Target, a thioredoxin from Planococcaceae: MMTEQQYFENGISLESYMAQMESNQQKSYSIYEKFELPKDPEFLALLKDKKPHVLVITEDWSGDAMMNNAILRKIADAADLEVHCISRDDNLELMDRYLTNGERLIPKYIVLSEAGEVLGEWGPRAPKVQEFVDKKKSVLPEKEDPQYKLHMKTVTGEILDGFVYNDDFWHVVYEEFRQVFQTALTSSK

Starting design, a 92-residue minibinder: MAGKLKKIVRRLMRAVERIIRRQGENAEAARELLEFLQAYDELLTDKELEEFLDDIFEAAEEFIEENRESVSPESLEELAEEVERGREEARQ

Backbone model:
């Protein structure tokens, strides 16, 4: 059974991953370019001191990955953080060790110590983003409604627009990353 | 077994994304198909997809027929192959 560090070593950098995206590439770059990293020199100093790295299980068709990865890349740029990405569909053995409520949900972020030990994990979605998605889905009519397909399209469009254009969600995702890094790096032996 | 139907939908989405990339600004019909597939992928569980699979395959097949002259034969064949593969997998 491969270790998380071995999966990390087999992955590609987040920069290369984003450059190779076939779906959602422009949207992910738009978020990455527009997101302004909050000023938190103590957080950045913690990352630079402890030198963690991150393994991401991700696919380019995921709207959550499109948004979250862009935010993580901004953190990584500022903190010289190594982030490597692997495909979920090519790495199901690892994916099954990081299920969310029994499901293979992505993206999944695995925080590794400098030595390659697992310190924490996060994903796929911030609770406040989940509340937004749940609220949007709650307006869907019964499946037998003759306009069901139109409502599905509308609801999905609104969710994705929230991810691409609502910088409050970007900051919510940033805070989730900040919290998981702080917990992982300050509560370990 | 879990996630099999979503995998079918996601392969269709990838084939459609390649068509969009090749068509550029003329990709309105392909973008509409992608939005349709994305909605089912985002909003439904794998189990819930069972009752919509025929609709999903039919939408892709209709796109192929309606766009035979505007999309390269190679791209349409790629999509058609994923539809055929998906229909076979869904029967199992």
């Amino acid at each position: 059974m491969m270790t998380e560090q071995q999966y990390f070593e087999n992955g590609i950098s987040l920069e290369s991953y984003m450059a190779q995206m076939e779906s959602n590439q422009q949207k992910s770059y738009s978020i990455y370019e527009k997101f302004e990293l909050p000023k938190d020199p103590e957080f950045l100093a913690l990352l630079k001191d402890k030198k963690p790295h991150v393994l991401v299980i991700t696919e380019d068709w995921s709207g959550d990955a499109m948004m979250n990865n862009a935010i993580l890349r901004k953190i990584a740029d500022a903190a010289d953080l190594e982030v490597h990405c692997i495909s979920r569909d090519d790495n199901l053995e690892l994916m099954d060790r990081y299920l969310t409520n029994g499901e293979r949900l992505i993206p999944k972020y695995i925080v590794l110590s400098e030595a390659g030990e697992v310190l924490g994990e996060w994903g796929p979605r911030a609770p406040k983003v989940q509340e937004f998605v749940d609220k949007k889905k709650s307006v869907l009519p019964e499946k037998e409604d003759p306009q069901y397909k139109l409502h599905m399209k509308t609801v999905t469009g609104e969710i994705l627009d929230g991810f691409v254009y609502n910088d409050d969600f970007w900051h919510v995702v940033y805070e989730e990353f900040r919290q998981v890094f702080q917990t992982a790096l300050t509560s370990s032996k | 077994m879990a996630g099999k139907l979503k995998k079918i939908v996601r392969r269709l989405m990838r084939a459609v994304e390649r068509i969009i990339r090749r068509q550029g600004e003329n990709a309105e019909a392909a973008r509409e198909l992608l939005e349709f597939l994305q909605a089912y992928d985002e909003l439904l569980t794998d189990k819930e997809l069972e009752e919509f699979l025929d609709d999903i395959f039919e939408a892709a097949e209709e796109f192929i027929e309606e766009n035979r002259e505007s999309v390269s034969p190679e791209s349409l064949e790629e999509l058609a192959e994923e539809v055929e593969r998906g229909r076979e997998e869904a029967r199992q």

The site has two sides. The binder's first helix lies by target W61, E22 and S23, forming salt bridges with E59 and D60. Its second and third helices meet target M152 and Y148, among the lysines K137, K143, K149 and K153. Every structure and binding outcome here is computed, and none is measured.

Each variant is compared with the baseline, the best design so far.

## Variant 1

Does E17W + E51K increase predicted binding, decrease it or leave it unchanged?

Result: Decreased. In the baseline, binder E17 rests against target S23, and binder E51 pairs with target K143. The variant cannot be placed reliably, so its contacts are unknown, though a lysine facing K143 could turn attraction into repulsion.

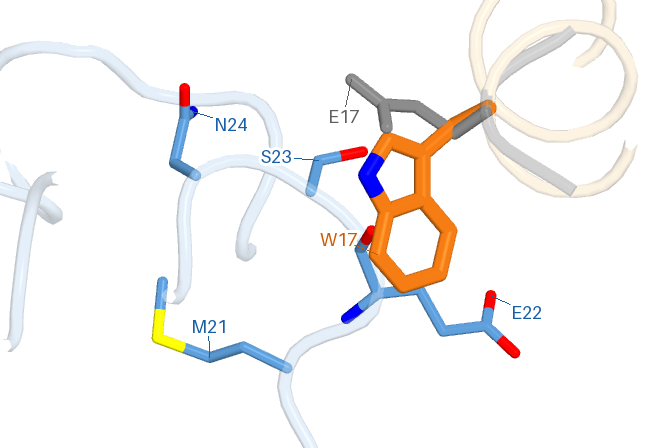
E17W is overlaid on the earlier pose near target E22 and S23, with the old side chain gray, the new one orange and target residues blue. These views use one predicted model apiece and draw its polar contacts as dashes; the text counts only contacts that most of the models share.

## Variant 2

Is E17H + E42N predicted to give the target a stronger partner?

Result: No, a weaker one. Binder E42 sits near the like-charged target D64 but also forms a salt bridge with R125. Asparagine would remove both the repulsion and the attraction. With no dependable pose, neither its effect nor that of binder H17 can be traced.

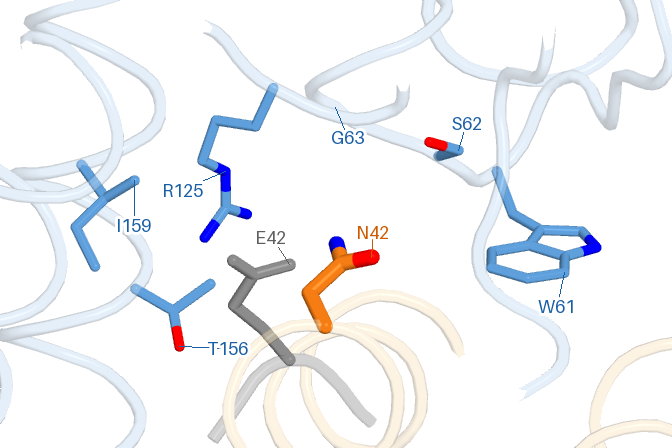
E42N is shown with target W61, R125, T156 and I159.

## Variant 3

What's the predicted binding outcome of F36L + E42F?

Result: A large improvement, and this becomes the baseline. Binder position 42 trades its charged neighbours for packing against target T156 and I159, while binder L36 keeps target K149 and adds K153. An aromatic ring plausibly suits this largely nonpolar patch better than a carboxylate, though either change may contribute.

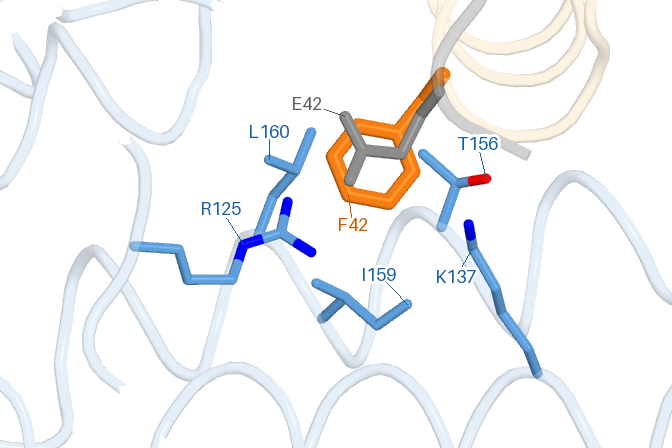
E42F is shown with target R125, T156, I159 and L160.

## Variant 4

Is E32D + D41A predicted to improve on the baseline?

Result: Yes, an improvement, and both changes carry forward. The shorter binder D32 preserves the salt bridge to target K153. Binder A41 settles against target W61, which aspartate only grazed, and binder K6 reaches the same ring. A methyl group is probably a better neighbour for the indole than an acid.

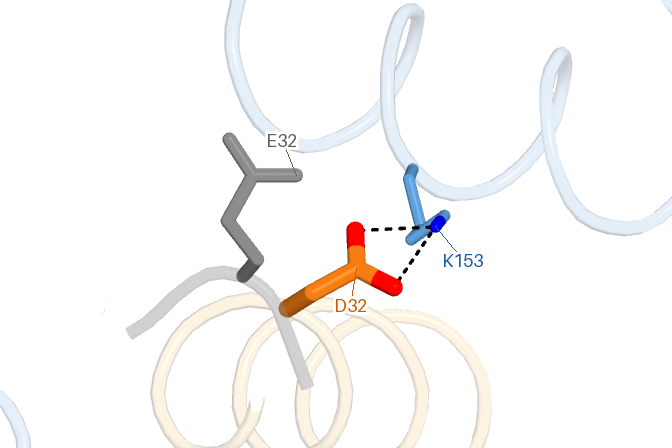
E32D is shown with target K153.

## Variant 5

Does K6R + R14E raise computed binding, lower it or leave it unchanged?

Result: Essentially unchanged, so the baseline stays. Binder R6 keeps target W61 and adds D89. Reversing the charge at binder position 14 breaks salt bridges to target E22 and D60, but binder R10 picks up D60, which may compensate.

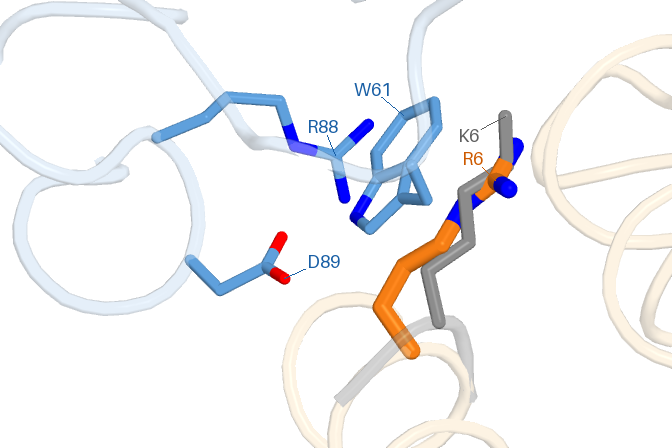
K6R is shown with target W61, R88 and D89.

## Variant 6

Does K6D + R10K make a stronger predicted partner?

Result: No, a far weaker one. Binder D6 turns a like-charge encounter with target R88 into a salt bridge. However, binder K10 lacks arginine's bridges to target E59 and D89, and binder K7 loses its bridge to target D90. Losing hold of these acids seems to outweigh the new pairing.

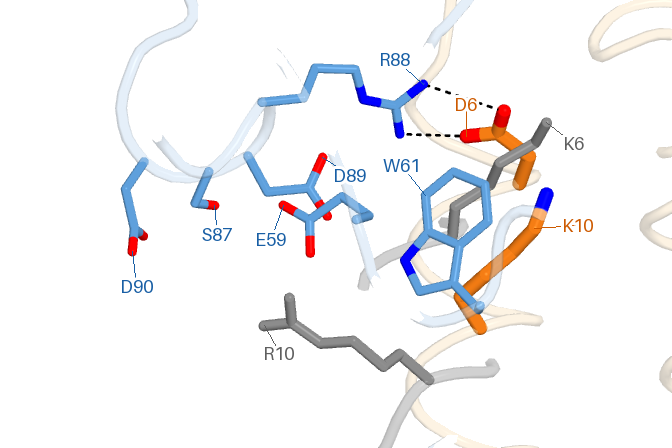
K6D + R10K is shown with target E59, W61, R88, D89 and D90.

## Variant 7

Is Q38Y + K47Y expected to bind better than the baseline?

Result: No, a step backward. Binder Y38 retains glutamine's hydrogen bonds to target N24 and the W61 backbone and packs more widely. Binder Y47 gives up lysine's salt bridge to target E103 and finds no lasting replacement, a loss the added packing may not repay.

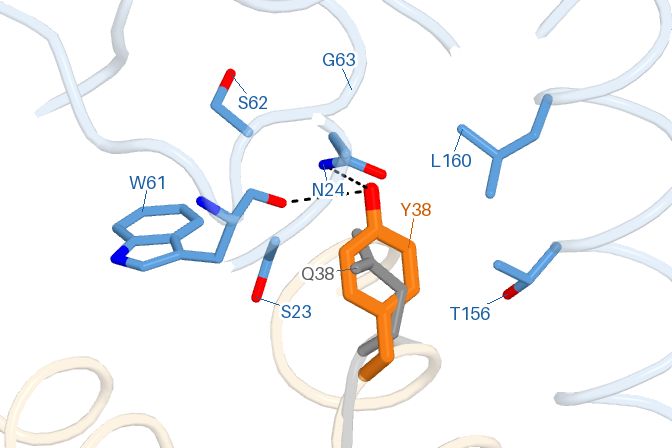
Q38Y is shown with target N24, W61, T156 and L160.

## Variant 8

What's the modelled binding outcome of A39V + L43M?

Result: A reduction. Both binder positions keep target M152 and T156, with valine adding target K153 and methionine adding K137 and I159. Across the site, binder R10 no longer packs against target E59 and W61, so the new side chains may shift the overall fit.

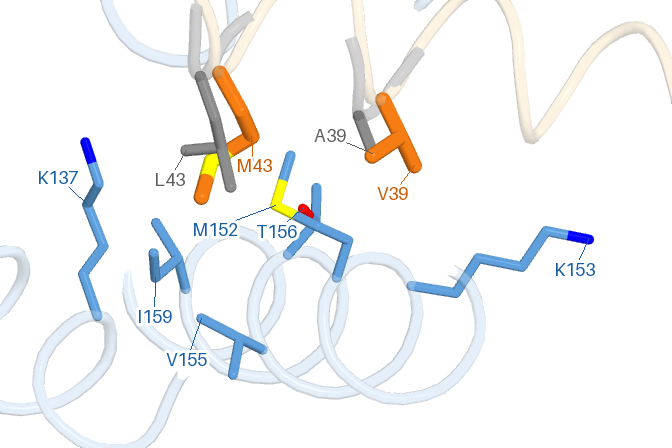
A39V + L43M is shown with target K137, M152, K153, T156 and I159.

## Variant 9

Is predicted binding increased, decreased or unchanged by K7M + L44A?

Result: Decreased. Binder M7 still touches target D89 but cannot replace lysine's salt bridge to D90. Binder A44 scarcely reaches target M152, where leucine made nonpolar contact. Either loss could explain the decline.

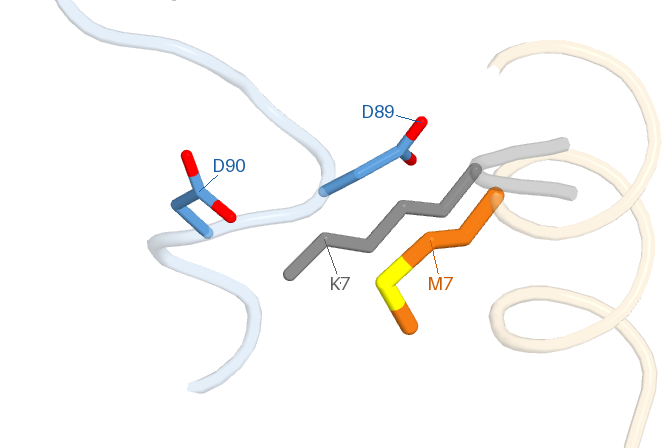
K7M is shown with target D89 and D90.

## Variant 10

Is A41D + R85E expected to give the target a stronger partner?

Result: No, a weaker one. Restoring aspartate at binder position 41 undoes the packing against target W61, both there and at binder K6. Binder position 85 has no stable target contact in either form, which points to A41D as the likelier cause.

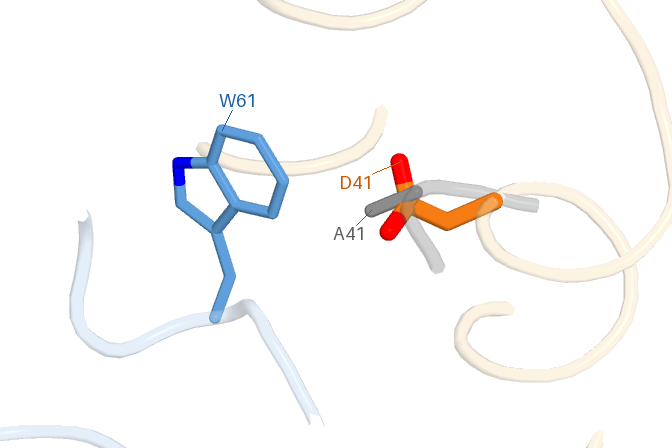
A41D is shown with target W61.

## Variant 11

What does K6R + R14N do to predicted binding?

Result: No meaningful shift, and neither change is kept. Binder R6 again adds target D89. Binder N14 loses the salt bridges to target E22 and D60, and binder R10 takes over both. Binder R14 thus appears replaceable, at least alongside K6R.

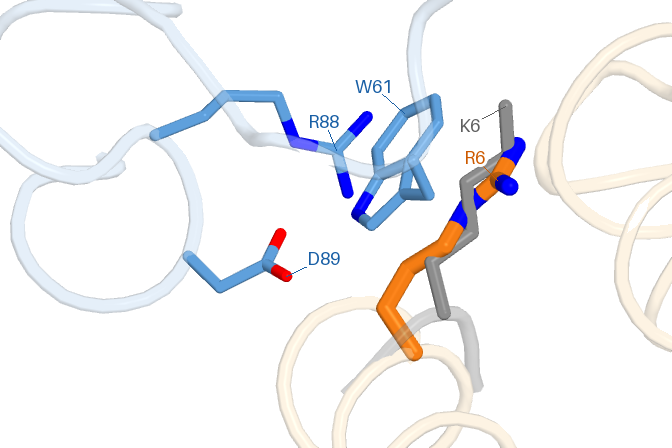
K6R is shown beside target W61, R88 and D89.

## Variant 12

Is M13R + A39V a predicted improvement on the baseline?

Result: No, a large step backward. Binder R13 exchanges methionine's packing against target W61 for a hydrogen bond to S23, and binder R10 also leaves that ring. Binder V39 again adds target K153. Uncovering W61 may be costly, but the valine could share responsibility.

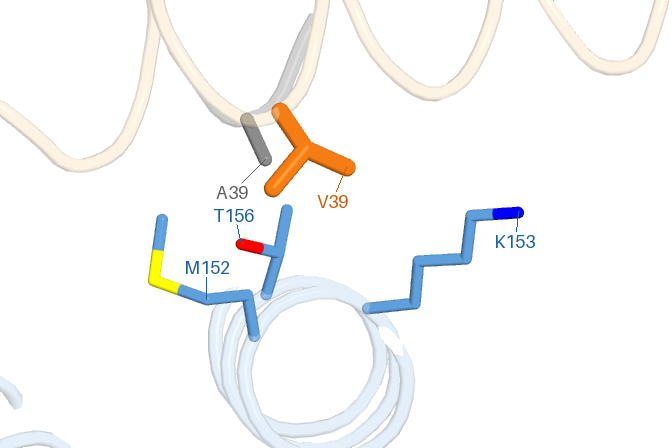
A39V is shown with target M152, K153 and T156.

## Variant 13

Does E17R + F52N increase modelled binding, decrease it or leave it unchanged?

Result: Increased, making this the baseline. Binder R17 keeps the hydrogen bond to target S23, lies against E22 and bonds to its backbone. Binder N52 retains target K143 but releases Y148, which binder Y40 now contacts. A long, positive hydrogen-bond donor plausibly suits the target's E22 loop, although its effect is not isolated.

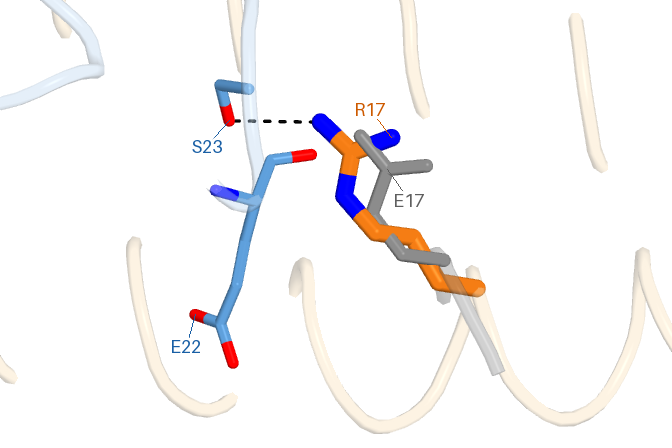
E17R is shown with target E22 and S23.

## Variant 14

Is the target predicted to find a stronger partner in R17E + Q38D?

Result: No, a far weaker one. Binder E17 loses arginine's hydrogen bonds and only brushes target S23. Binder position 38, now marginal at target S23, is just as marginal at T156 and L160 as aspartate. The lost bonds and extra negative charge near an acidic surface may both matter.

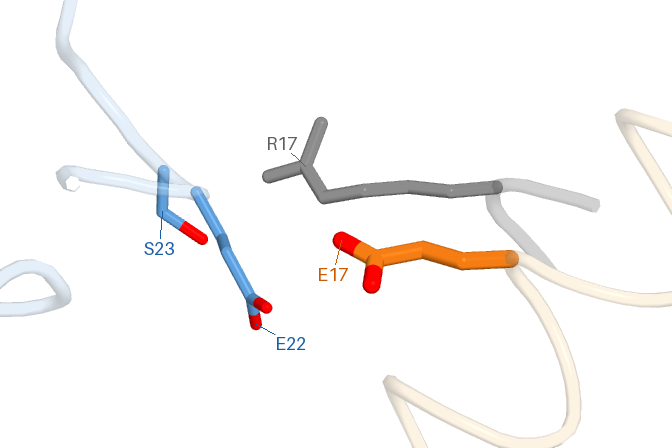
R17E is shown with target E22 and S23.

## Variant 15

What's the computed binding outcome of K7Q + A39L?

Result: A large reduction. Binder Q7 stays against target D89 but, like methionine earlier, loses the salt bridge to D90. Binder L39 keeps target T156 while trading M152 for K153, suggesting that leucine does not fit where alanine sits.

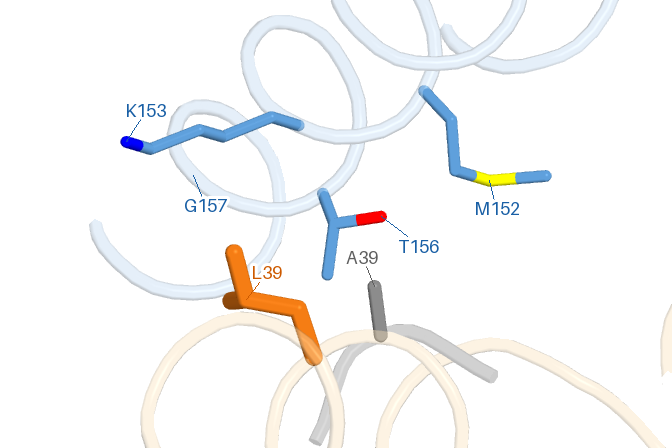
A39L is shown with target M152, K153 and T156.

## Variant 16

Is A2Q + D46W predicted to bind better than the baseline?

Result: No, a large step backward. Binder position 2 only skims target R104 in either form. Binder D46 forms salt bridges with target R88 and R104, whereas tryptophan makes no persistent contact, so losing the acid is the more probable cause.

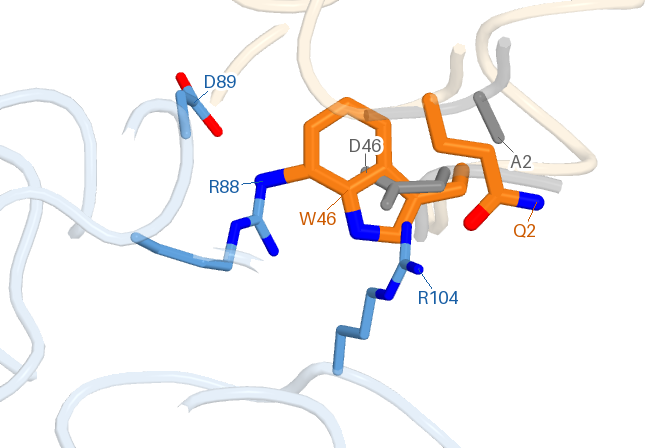
A2Q + D46W is shown with target R88, D89 and R104.

## Variant 17

Does A39T + N52E raise predicted binding, lower it or leave it unchanged?

Result: About unchanged, so the baseline stands. Binder T39 keeps target M152 and T156 and adds K153. Binder E52 gains a hydrogen bond to target Y148 as binder Y40 loses contact with that ring. The gains and losses may cancel.

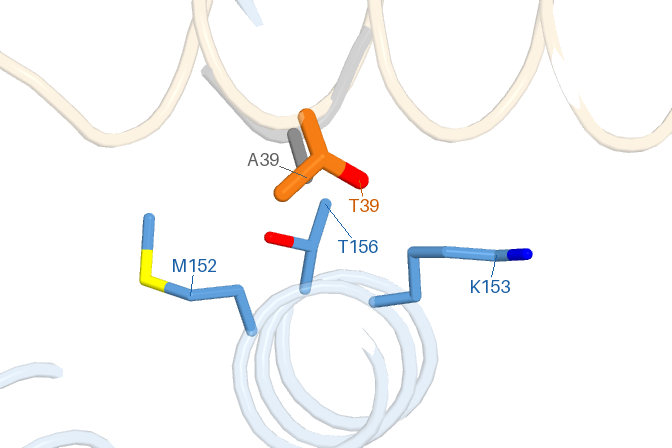
A39T is shown with target M152, K153 and T156.

## What does this target want from a binder?

The best design is variant 13, carrying E17R + E32D + F36L + D41A + E42F + F52N. Its interface is confidently modelled, and it is predicted to bind far better than the start.

Its sequence: MAGKLKKIVRRLMRAVRRIIRRQGENAEAARDLLELLQAYAFLLTDKELEENLDDIFEAAEEFIEENRESVSPESLEELAEEVERGREEARQ

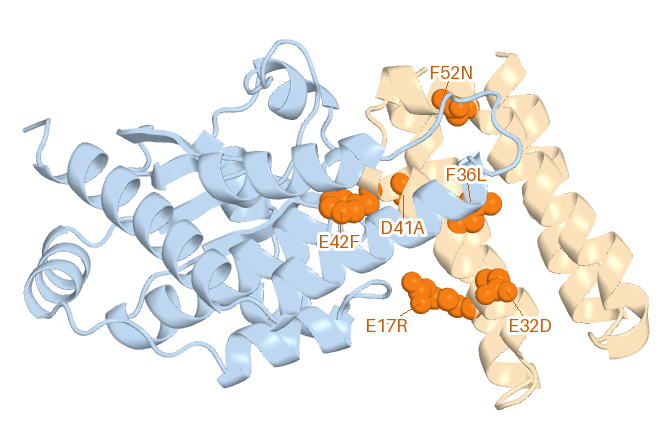
The final complex shows the target in pale blue and the binder in pale orange, with side chains that differ from the start as orange spheres.

The predictions favor a nonpolar centre on and just after the binder's second helix. Binder F42 lies against target S62, G63, I159 and L160, and the small binder A41 against target W61. Binder A39, Y40, L43 and L44 gather around target M152, with binder L36 against target K149 and K153.

Around that centre, they favor matched charges and hydrogen bonds. Positive binder residues face the target's acids: K7 meets target D90, R10 meets target E59, and R17 bonds to the target's E22 and S23 loop. On the third helix, binder D46 supplies an acid for target R88 and R104, and binder K47 a base for target E103. Binder positions 14 and 52 appear more tolerant.

Because the changes come in pairs, advice on single positions is inference. The predictions argue against removing the charges at binder positions 7, 46 and 47, placing acids at 17, 41 or 42, or shortening L44. They also disfavor K6D + R10K and the variant carrying M13R. At binder position 39, alanine is the safest choice: threonine is tolerated alongside N52E, but every variant with valine or leucine there is predicted to bind worse.